The target is an RNA polymerase sigma factor 70 region 4 type 2 domain-containing protein from Myxococcota: MTVPDLTVAERARLKGATVAHYDFVWRGLRRLGVSPNDISDATQEVFAVLASKIGNVAQGAEKSYLFQTVTRVAANYRRRRTRLSAESGEGDLDVHPDPQPTPESLADMSGRLRMLDALLASLPDELRAVVILCELESMTLAEVAAMLDIPQGTVASRLRRARALLTAAISKSRNDEP

The starting design is a 65-residue minibinder: MKNELKLYILAYNYYEYEMMAQNVRKNFKSFFKFFGDPDFPEVKEQTYIKTAQEYKKKIKKALKQ

Structure prediction before any mutation:
């Protein structure tokens, strides 16, 4: 795909944003439920949207714009996946092999990945966003407040609530194991 | 119960970087040919592998405590 309408300066800006934020976009899509098979296409779609709108995006606002786009694209891919699963009759194929238990190994850690993914999916959207940005992306409260256009105190209170929910769910899961 | 959420976050980061390492090479040519950075996937892959190893070390340390 070509982006033929960009000036030289816009093309350089787009390349810079892609280099700087590729990881952020890829992780965001996965954390918002895009399947492994779709992430490459979804990532491409996110940056294509930025390319088409870069003249309208304020300097320095690329990461925030990308996060908003990630949210919309992820929702679209989740809907497509649900529809395709229903049409195929296969349903939810969990083909992610659990690399089975070497006990001090990383097998137990892959279960933690799946658990945290499930917990993120269960959170209200506003709590999920602050966990993704604060805990997983290590952004400051001030950065997240600016990105989400909410007061910093709201970010702090949402993060506190989200941490409590996550901790409680993890504790319950551990108590239910044989 | 100590360190439980921290351990989950460490594991999450480890496996994400492992997935990123596995995927950047496979899909890079189709994605980044539009943006013209042919050295990007090798640099990114190496960075992801190193970052994953750093998380693996942190996980091992946390499990000993």
């Amino acid at each position: 795909m070509t982006v033929p309408d960009l000036t030289v300066a816009e093309r350089a800006r787009l390349k810079g944003a892609t280099v700087a934020h590729y990881d952020f976009v890829w992780r965001g899509l996965r954390r918002l439920g895009v399947s492994p098979n779709d992430i490459s296409d979804a990532t491409q779609e996110v940056f294509a949207v930025l390319a088409s709108k870069i003249g309208n995006v304020a300097q320095g606002a690329e990461k925030s714009y990308l996060f908003q786009t990630v949210t919309r694209v992820a929702a679209n891919y989740r809907r497509r996946r649900t529809r395709l699963s229903a049409e195929s009759g296969e349903g939810d194929l969990d083909v992610h092999p659990d690399p089975q238990p070497t006990p001090e190994s990383l097998a137990d850690m892959s279960g933690r990945l799946r658990m945290l993914d499930a917990l993120l999916a269960s959170l209200p959207d506003e709590l999920r966003a602050v966990v993704i940005l604060c805990e997983l992306e290590s952004m400051t409260l001030a950065e997240v407040a600016a990105m989400l256009d909410i007061p910093q105190g709201t970010v702090a209170s949402r993060l506190r609530r989200a941490r409590a929910l996550l901790t409680a769910a993890i504790s319950k899961s551990r108590n239910d194991e044989p | 119960m100590k360190n439980e959420l921290k351990l989950y976050i460490l594991a999450y980061n480890y496996y994400e970087y492992e997935m990123m390492a596995q995927n950047v090479r496979k899909n890079f040519k189709s994605f980044f040919k539009f943006f013209g950075d042919p050295d990007f996937p090798e640099v990114k892959e190496q960075t992801y592998i190193k970052t994953a190893q750093e998380y693996k070390k942190k996980i091992k340390k946390a499990l000993k405590q």

The site is mostly helical. On the target, L113, M115, L116, L136 and I170 form a greasy patch, with D117 and the basic cluster R27, R30 and R31 nearby. Beyond those lie D23 and a second patch around T18, Y22 and F47. The binder's long first helix spans these regions, with support from its second helix.

All structures here are computed, and each change in binding reflects a prediction of the interface rather than a measurement. Every trial modifies the working design, the best one so far. Replacements are always in the binder, and the partners they touch belong to the target.

What does Y12R do to binding? Y12 hydrogen-bonds to the target's R30 and D117 and rests against R31 and three leucines. Predicted binding is reduced. The arginine forms a salt bridge with D117, but brings a positive charge close to R30. In these surroundings, that repulsion and the loss of the ring may outweigh the new bridge.

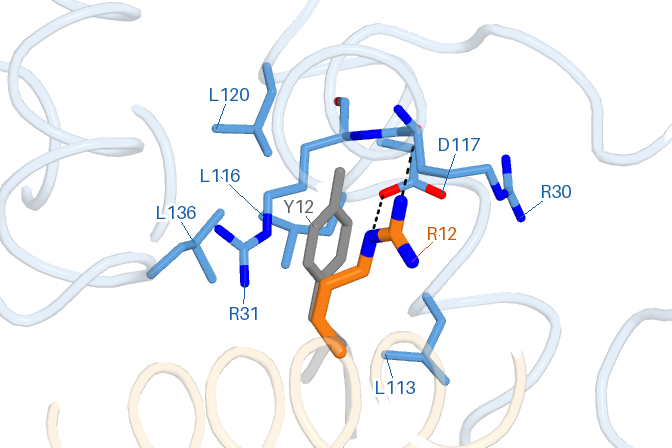
Y12R beside the target's R30, R31 and D117, with the old side chain gray, the new one orange and target residues blue. Only one of the repeated predictions is pictured each time, with dashes for its possible hydrogen bonds; the text follows the consensus of the predictions, so the two can differ.

Is Y8M a help, a hindrance or neither? Y8 lies against the target's R112, M115 and I170. Neither, the model says. Methionine keeps those partners and adds L116, so a flexible hydrophobic chain seems able to stand in for the ring. The working design stays as it is.

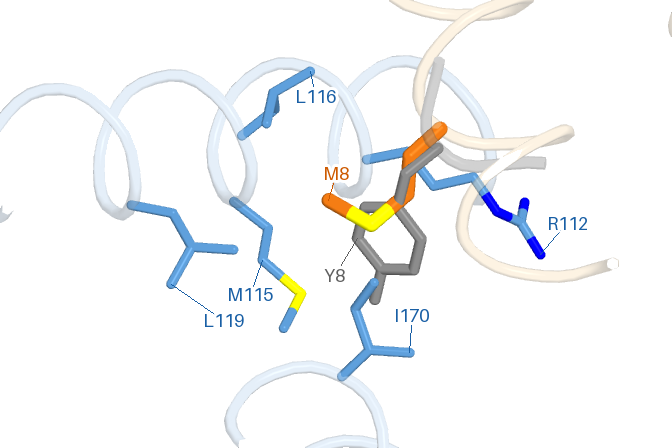
Y8M among the target's R112, M115, L116 and I170.

Does A11L/Y48F make a better binder? A11 touches the target's M109 and R112, while Y48, on the second helix, hydrogen-bonds to D23. No, it is predicted to be about the same, and is set aside. L11 only grazes L116, and F48 still meets D23 without the hydrogen bond. That bond may be dispensable, though the two replacements could mask each other.

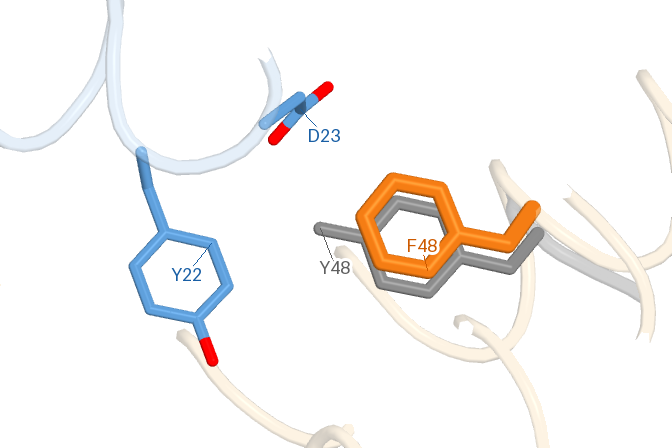
Y48F next to the target's Y22 and D23.

Is Y14I/E16Q/K44V/Y48K predicted to bind more poorly than the working design, or to hold its own? Y14 brushes the target's L106, E16 forms salt bridges with R30 and R31, and K44 and Y48 both engage D23. Its predicted binding is far poorer. The model cannot place this binder with confidence, so there are no new contacts to interpret. Removing charge pairs in two regions at once is a plausible cause, but no single replacement can be blamed.

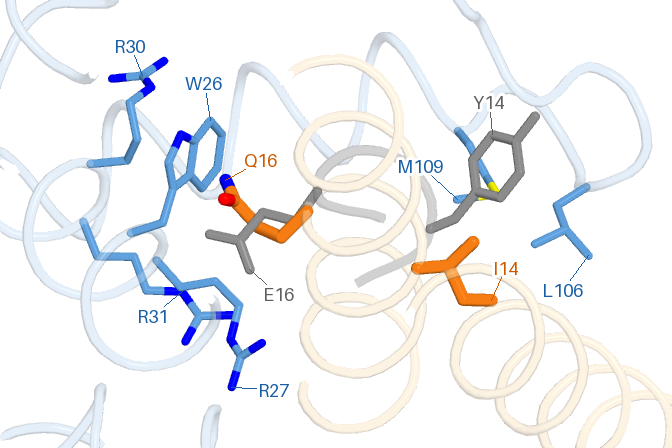
E16Q and Y14I with the target's R27, R30, R31 and L106.

What is the consequence of V24P/K56F? V24 has only a glancing contact with the target's Y22, and K56 leans on L106. Modelled binding is weaker. F56 reaches M109, while P24 finds no steady partner. Proline cannot donate a backbone hydrogen bond and may disturb the long helix, although its effect is not isolated here.

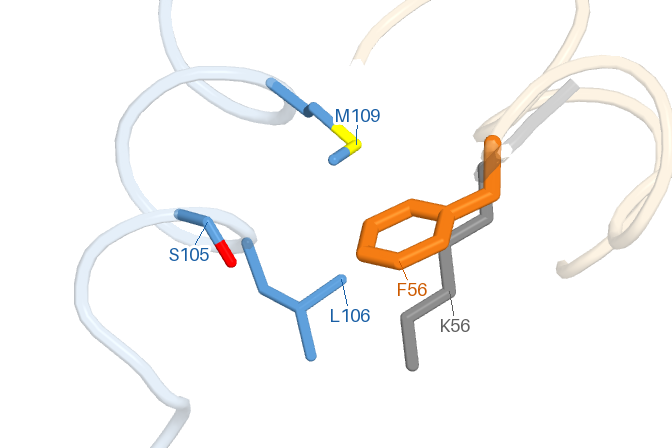
K56F near the target's L106 and M109.

What is the verdict on Y12R/M20F? Y12 sits between the target's leucines and arginines, and M20 lies across D23, W26 and R27. The pair is a predicted hindrance. R12 again pairs with D117 and approaches a like charge, this time R31, while F20 keeps W26 and R27 but loses D23. The phenylalanine evidently does not rescue R12 in this setting.

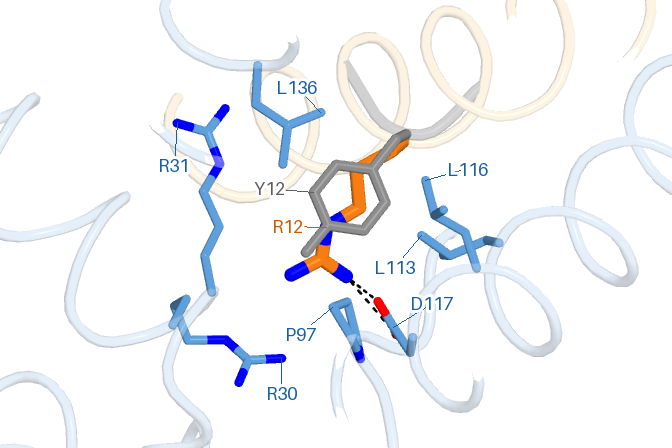
Y12R with the target's R30, R31, D117 and L136.

Does I9L improve the binder? I9 nestles against the target's E135 and L136. Yes, predicted binding is stronger, and L9 enters the working design. Leucine itself retains only E135, but the binder's neighbouring Y8 now contacts the target's L116 and L119 and hydrogen-bonds to the backbone of L116. Leucine suits helices better than isoleucine does, and its different branching may let this stretch settle into the greasy patch.

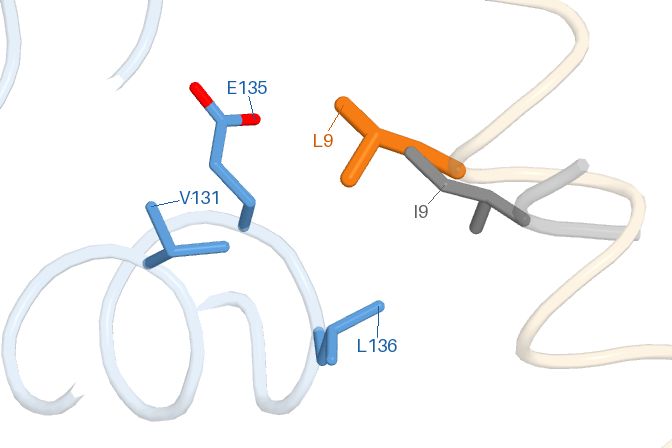
I9L beside the target's V131, E135 and L136.

Would a colleague be right to expect a change in binding from F31L? In the working design, F31 rests on the target's Y22. No, computed binding is comparable, and F31 stays. Leucine touches the same tyrosine, suggesting that this contact does not require an aromatic ring.

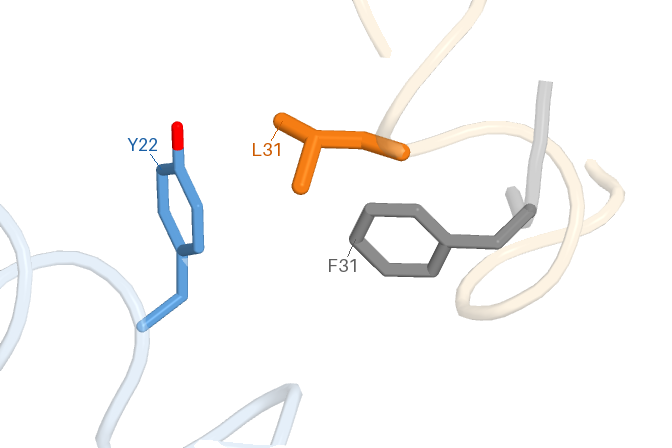
F31L at the target's Y22, with the old binder laid onto the new pose.

How does Y8M/E16D/M19E/F35I affect binding? Y8 contacts the leucine-rich patch, and E16 pairs with the target's R30 and R31. M19 touches W26 and L113, and F35 touches L14 and K15. Predicted binding is enhanced, and all four replacements are carried forward.

The binder shifts on the target. M8 meets R112, M115, L116 and I170, D16 keeps both salt bridges, D16 and E19 both touch W26, and I35 adds T18. The binder's E4 also gains a salt bridge with the target's R112. Extra negative charge near the basic cluster could be helping, but the credit belongs to the set.

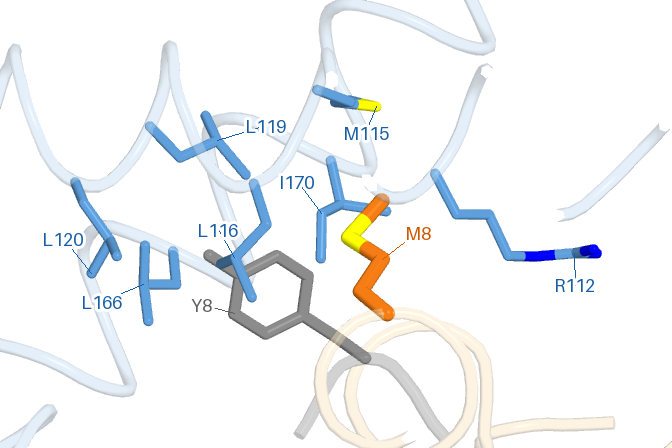
Y8M with the target's R112, M115, L116 and I170.

Does N13Q help, hinder or do neither? N13 hydrogen-bonds to the target's R31. It is a large hindrance in the prediction. Glutamine keeps that bond and adds one to the backbone of L136, which alone would not explain a drop. Farther along, the binder's E19, F28 and F31 lose contact with the target's W26, S40 and Q44 respectively, so the longer side chain may unsettle the helix in this design.

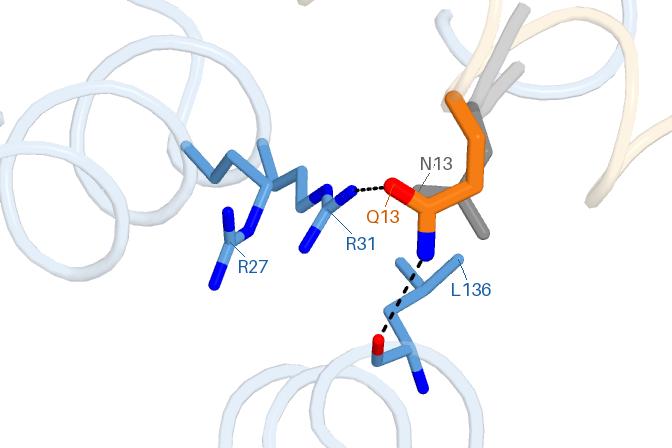
N13Q with the target's R27, R31 and L136.

Does Y12R/N13Q make this a better binder? Y12 hydrogen-bonds to the target's R30 and D117 amid the leucines, and N13 bonds to R31. Yes, the model favors it, and both replacements join the working design. R12 forms a salt bridge with D117 and lies along L113, L116 and L136, though it remains close to R30 and R31. Q13 bonds to R31 and the backbone of L136, and now also packs against that leucine.

Each replacement fared worse without the other. Perhaps exchanging the ring for a flexible chain makes room for glutamine, while the binder's D16 and E19 soften the repulsion. Y12R was never tried alone alongside those acids, so the explanation remains open.

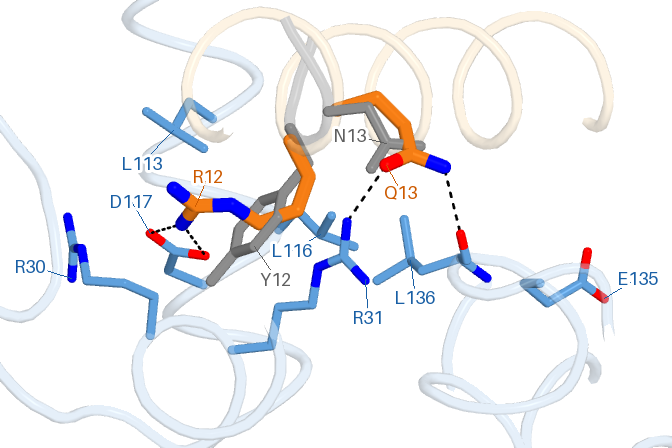
Y12R and N13Q among the target's R30, R31, D117 and L136.

Is R12K/Q13E expected to be weaker than the working design, or to hold up? R12 pairs with the target's D117, and Q13 bonds to R31 and the L136 backbone. Predicted binding is comparable, so nothing is adopted. K12 preserves the D117 bridge, while E13 forms a salt bridge with R31 and gives up the backbone bond. These look like roughly equivalent ways to satisfy the same partners.

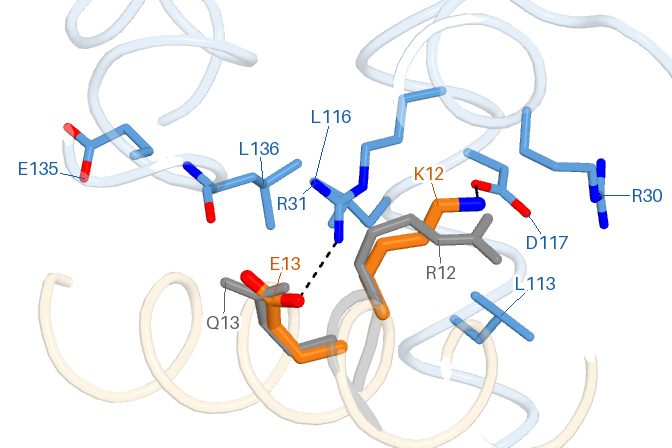
R12K and Q13E among the target's R30, R31, D117 and L136.

What follows from M8Y/K56E? M8 touches the target's R112, M115, L116 and I170, whereas K56 has no lasting partner. Modelled binding is essentially unaltered, and the working design stands. Tyrosine covers the same residues as methionine, again suggesting that either serves. E56 reaches P103 and L106, and the binder's E4 loses its bridge to the target's R112 without an evident net cost.

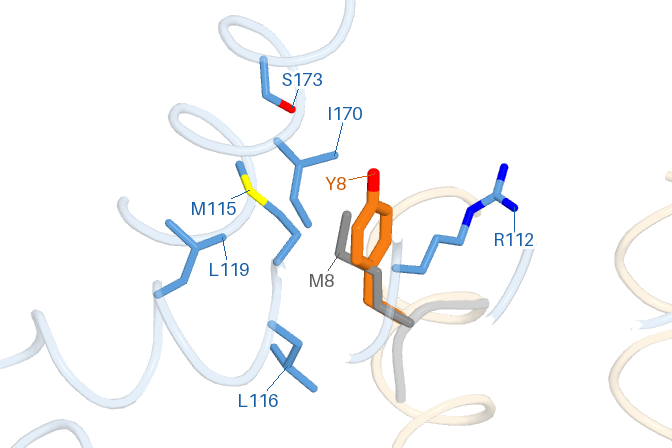
M8Y with the target's R112, M115, L116 and I170.

Help, hindrance or neither for E4M/L9F/F28P/F34P? E4 pairs with the target's R112, and L9 touches L116, E135 and L136. F28 lies against Y22, S40, T43 and Q44, while F34 touches V3 and makes a backbone hydrogen bond to R11. The set is predicted to be a major hindrance. M4 keeps only I170, and F9 adds V131. P28 has no stable contact, and P34 moves over to Y22, Q44 and F47. Two prolines probably distort this end of the helix, though the other replacements may contribute.

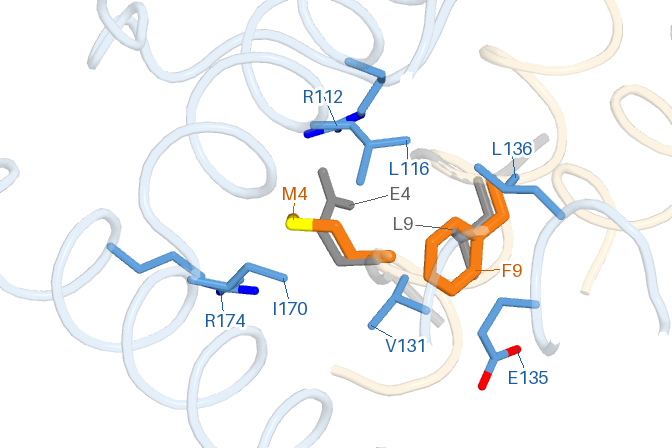
L9F and E4M with the target's R112, V131, E135, L136 and I170.

Does E4F/L5F give a better binder? E4 touches the target's I170 and pairs with R112, and L5 sits on L166 and I170. No, a far worse one, by prediction. F4 lies against R112, M115 and I170 but cannot form a salt bridge, and F5 scarcely reaches E135 and L166. The binder's L9 and R12 also lose contacts, suggesting that the two rings pry the helix away from the greasy patch.

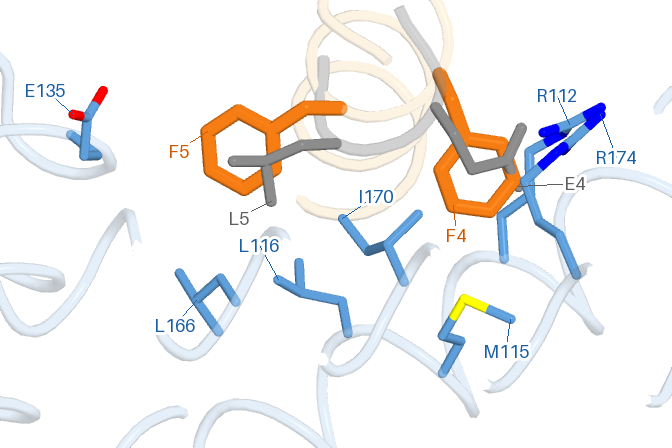
E4F and L5F with the target's R112, M115, L166 and I170.

The best design overall carries Y8M/I9L/Y12R/N13Q/E16D/M19E/F35I. It has a confidently modelled interface and is predicted to bind far better than the start: MKNELKLMLLARQYYDYEEMAQNVRKNFKSFFKFIGDPDFPEVKEQTYIKTAQEYKKKIKKALKQ

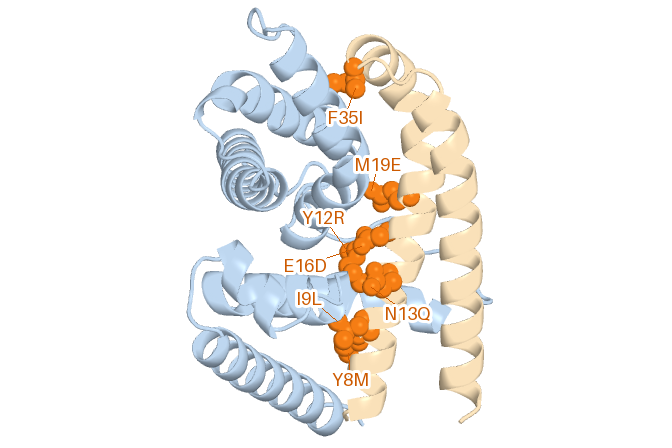
The final complex, with the target pale blue, the binder pale orange and side chains that differ from the start as orange spheres.

For this target, the predictions favor a long, unbroken helix with hydrophobic ends and a polar middle. Binder positions 5, 8 and 9 cover the patch around the target's L116, L136 and I170, with leucine at 5 and 9 and methionine or tyrosine at 8. At the other end, hydrophobic side chains at 28, 31, 32 and 35 cover the region around the target's T18 and Y22.

In the middle, the favored designs have acids at 16 and 19 facing the target's R30 and R31. With those present, positions 12 and 13 work as a pair, arginine with glutamine or lysine with glutamate, engaging the target's D117 and R31. The binder's K44 and Y48 anchor the second helix at the target's D23.

The predictions argue against variants with prolines in the long helix, bulky rings at both 4 and 5, or several salt bridges removed at once. They also discourage changing 12 or 13 without regard to its neighbours, since a replacement that costs predicted binding in one setting can be part of a gain in another.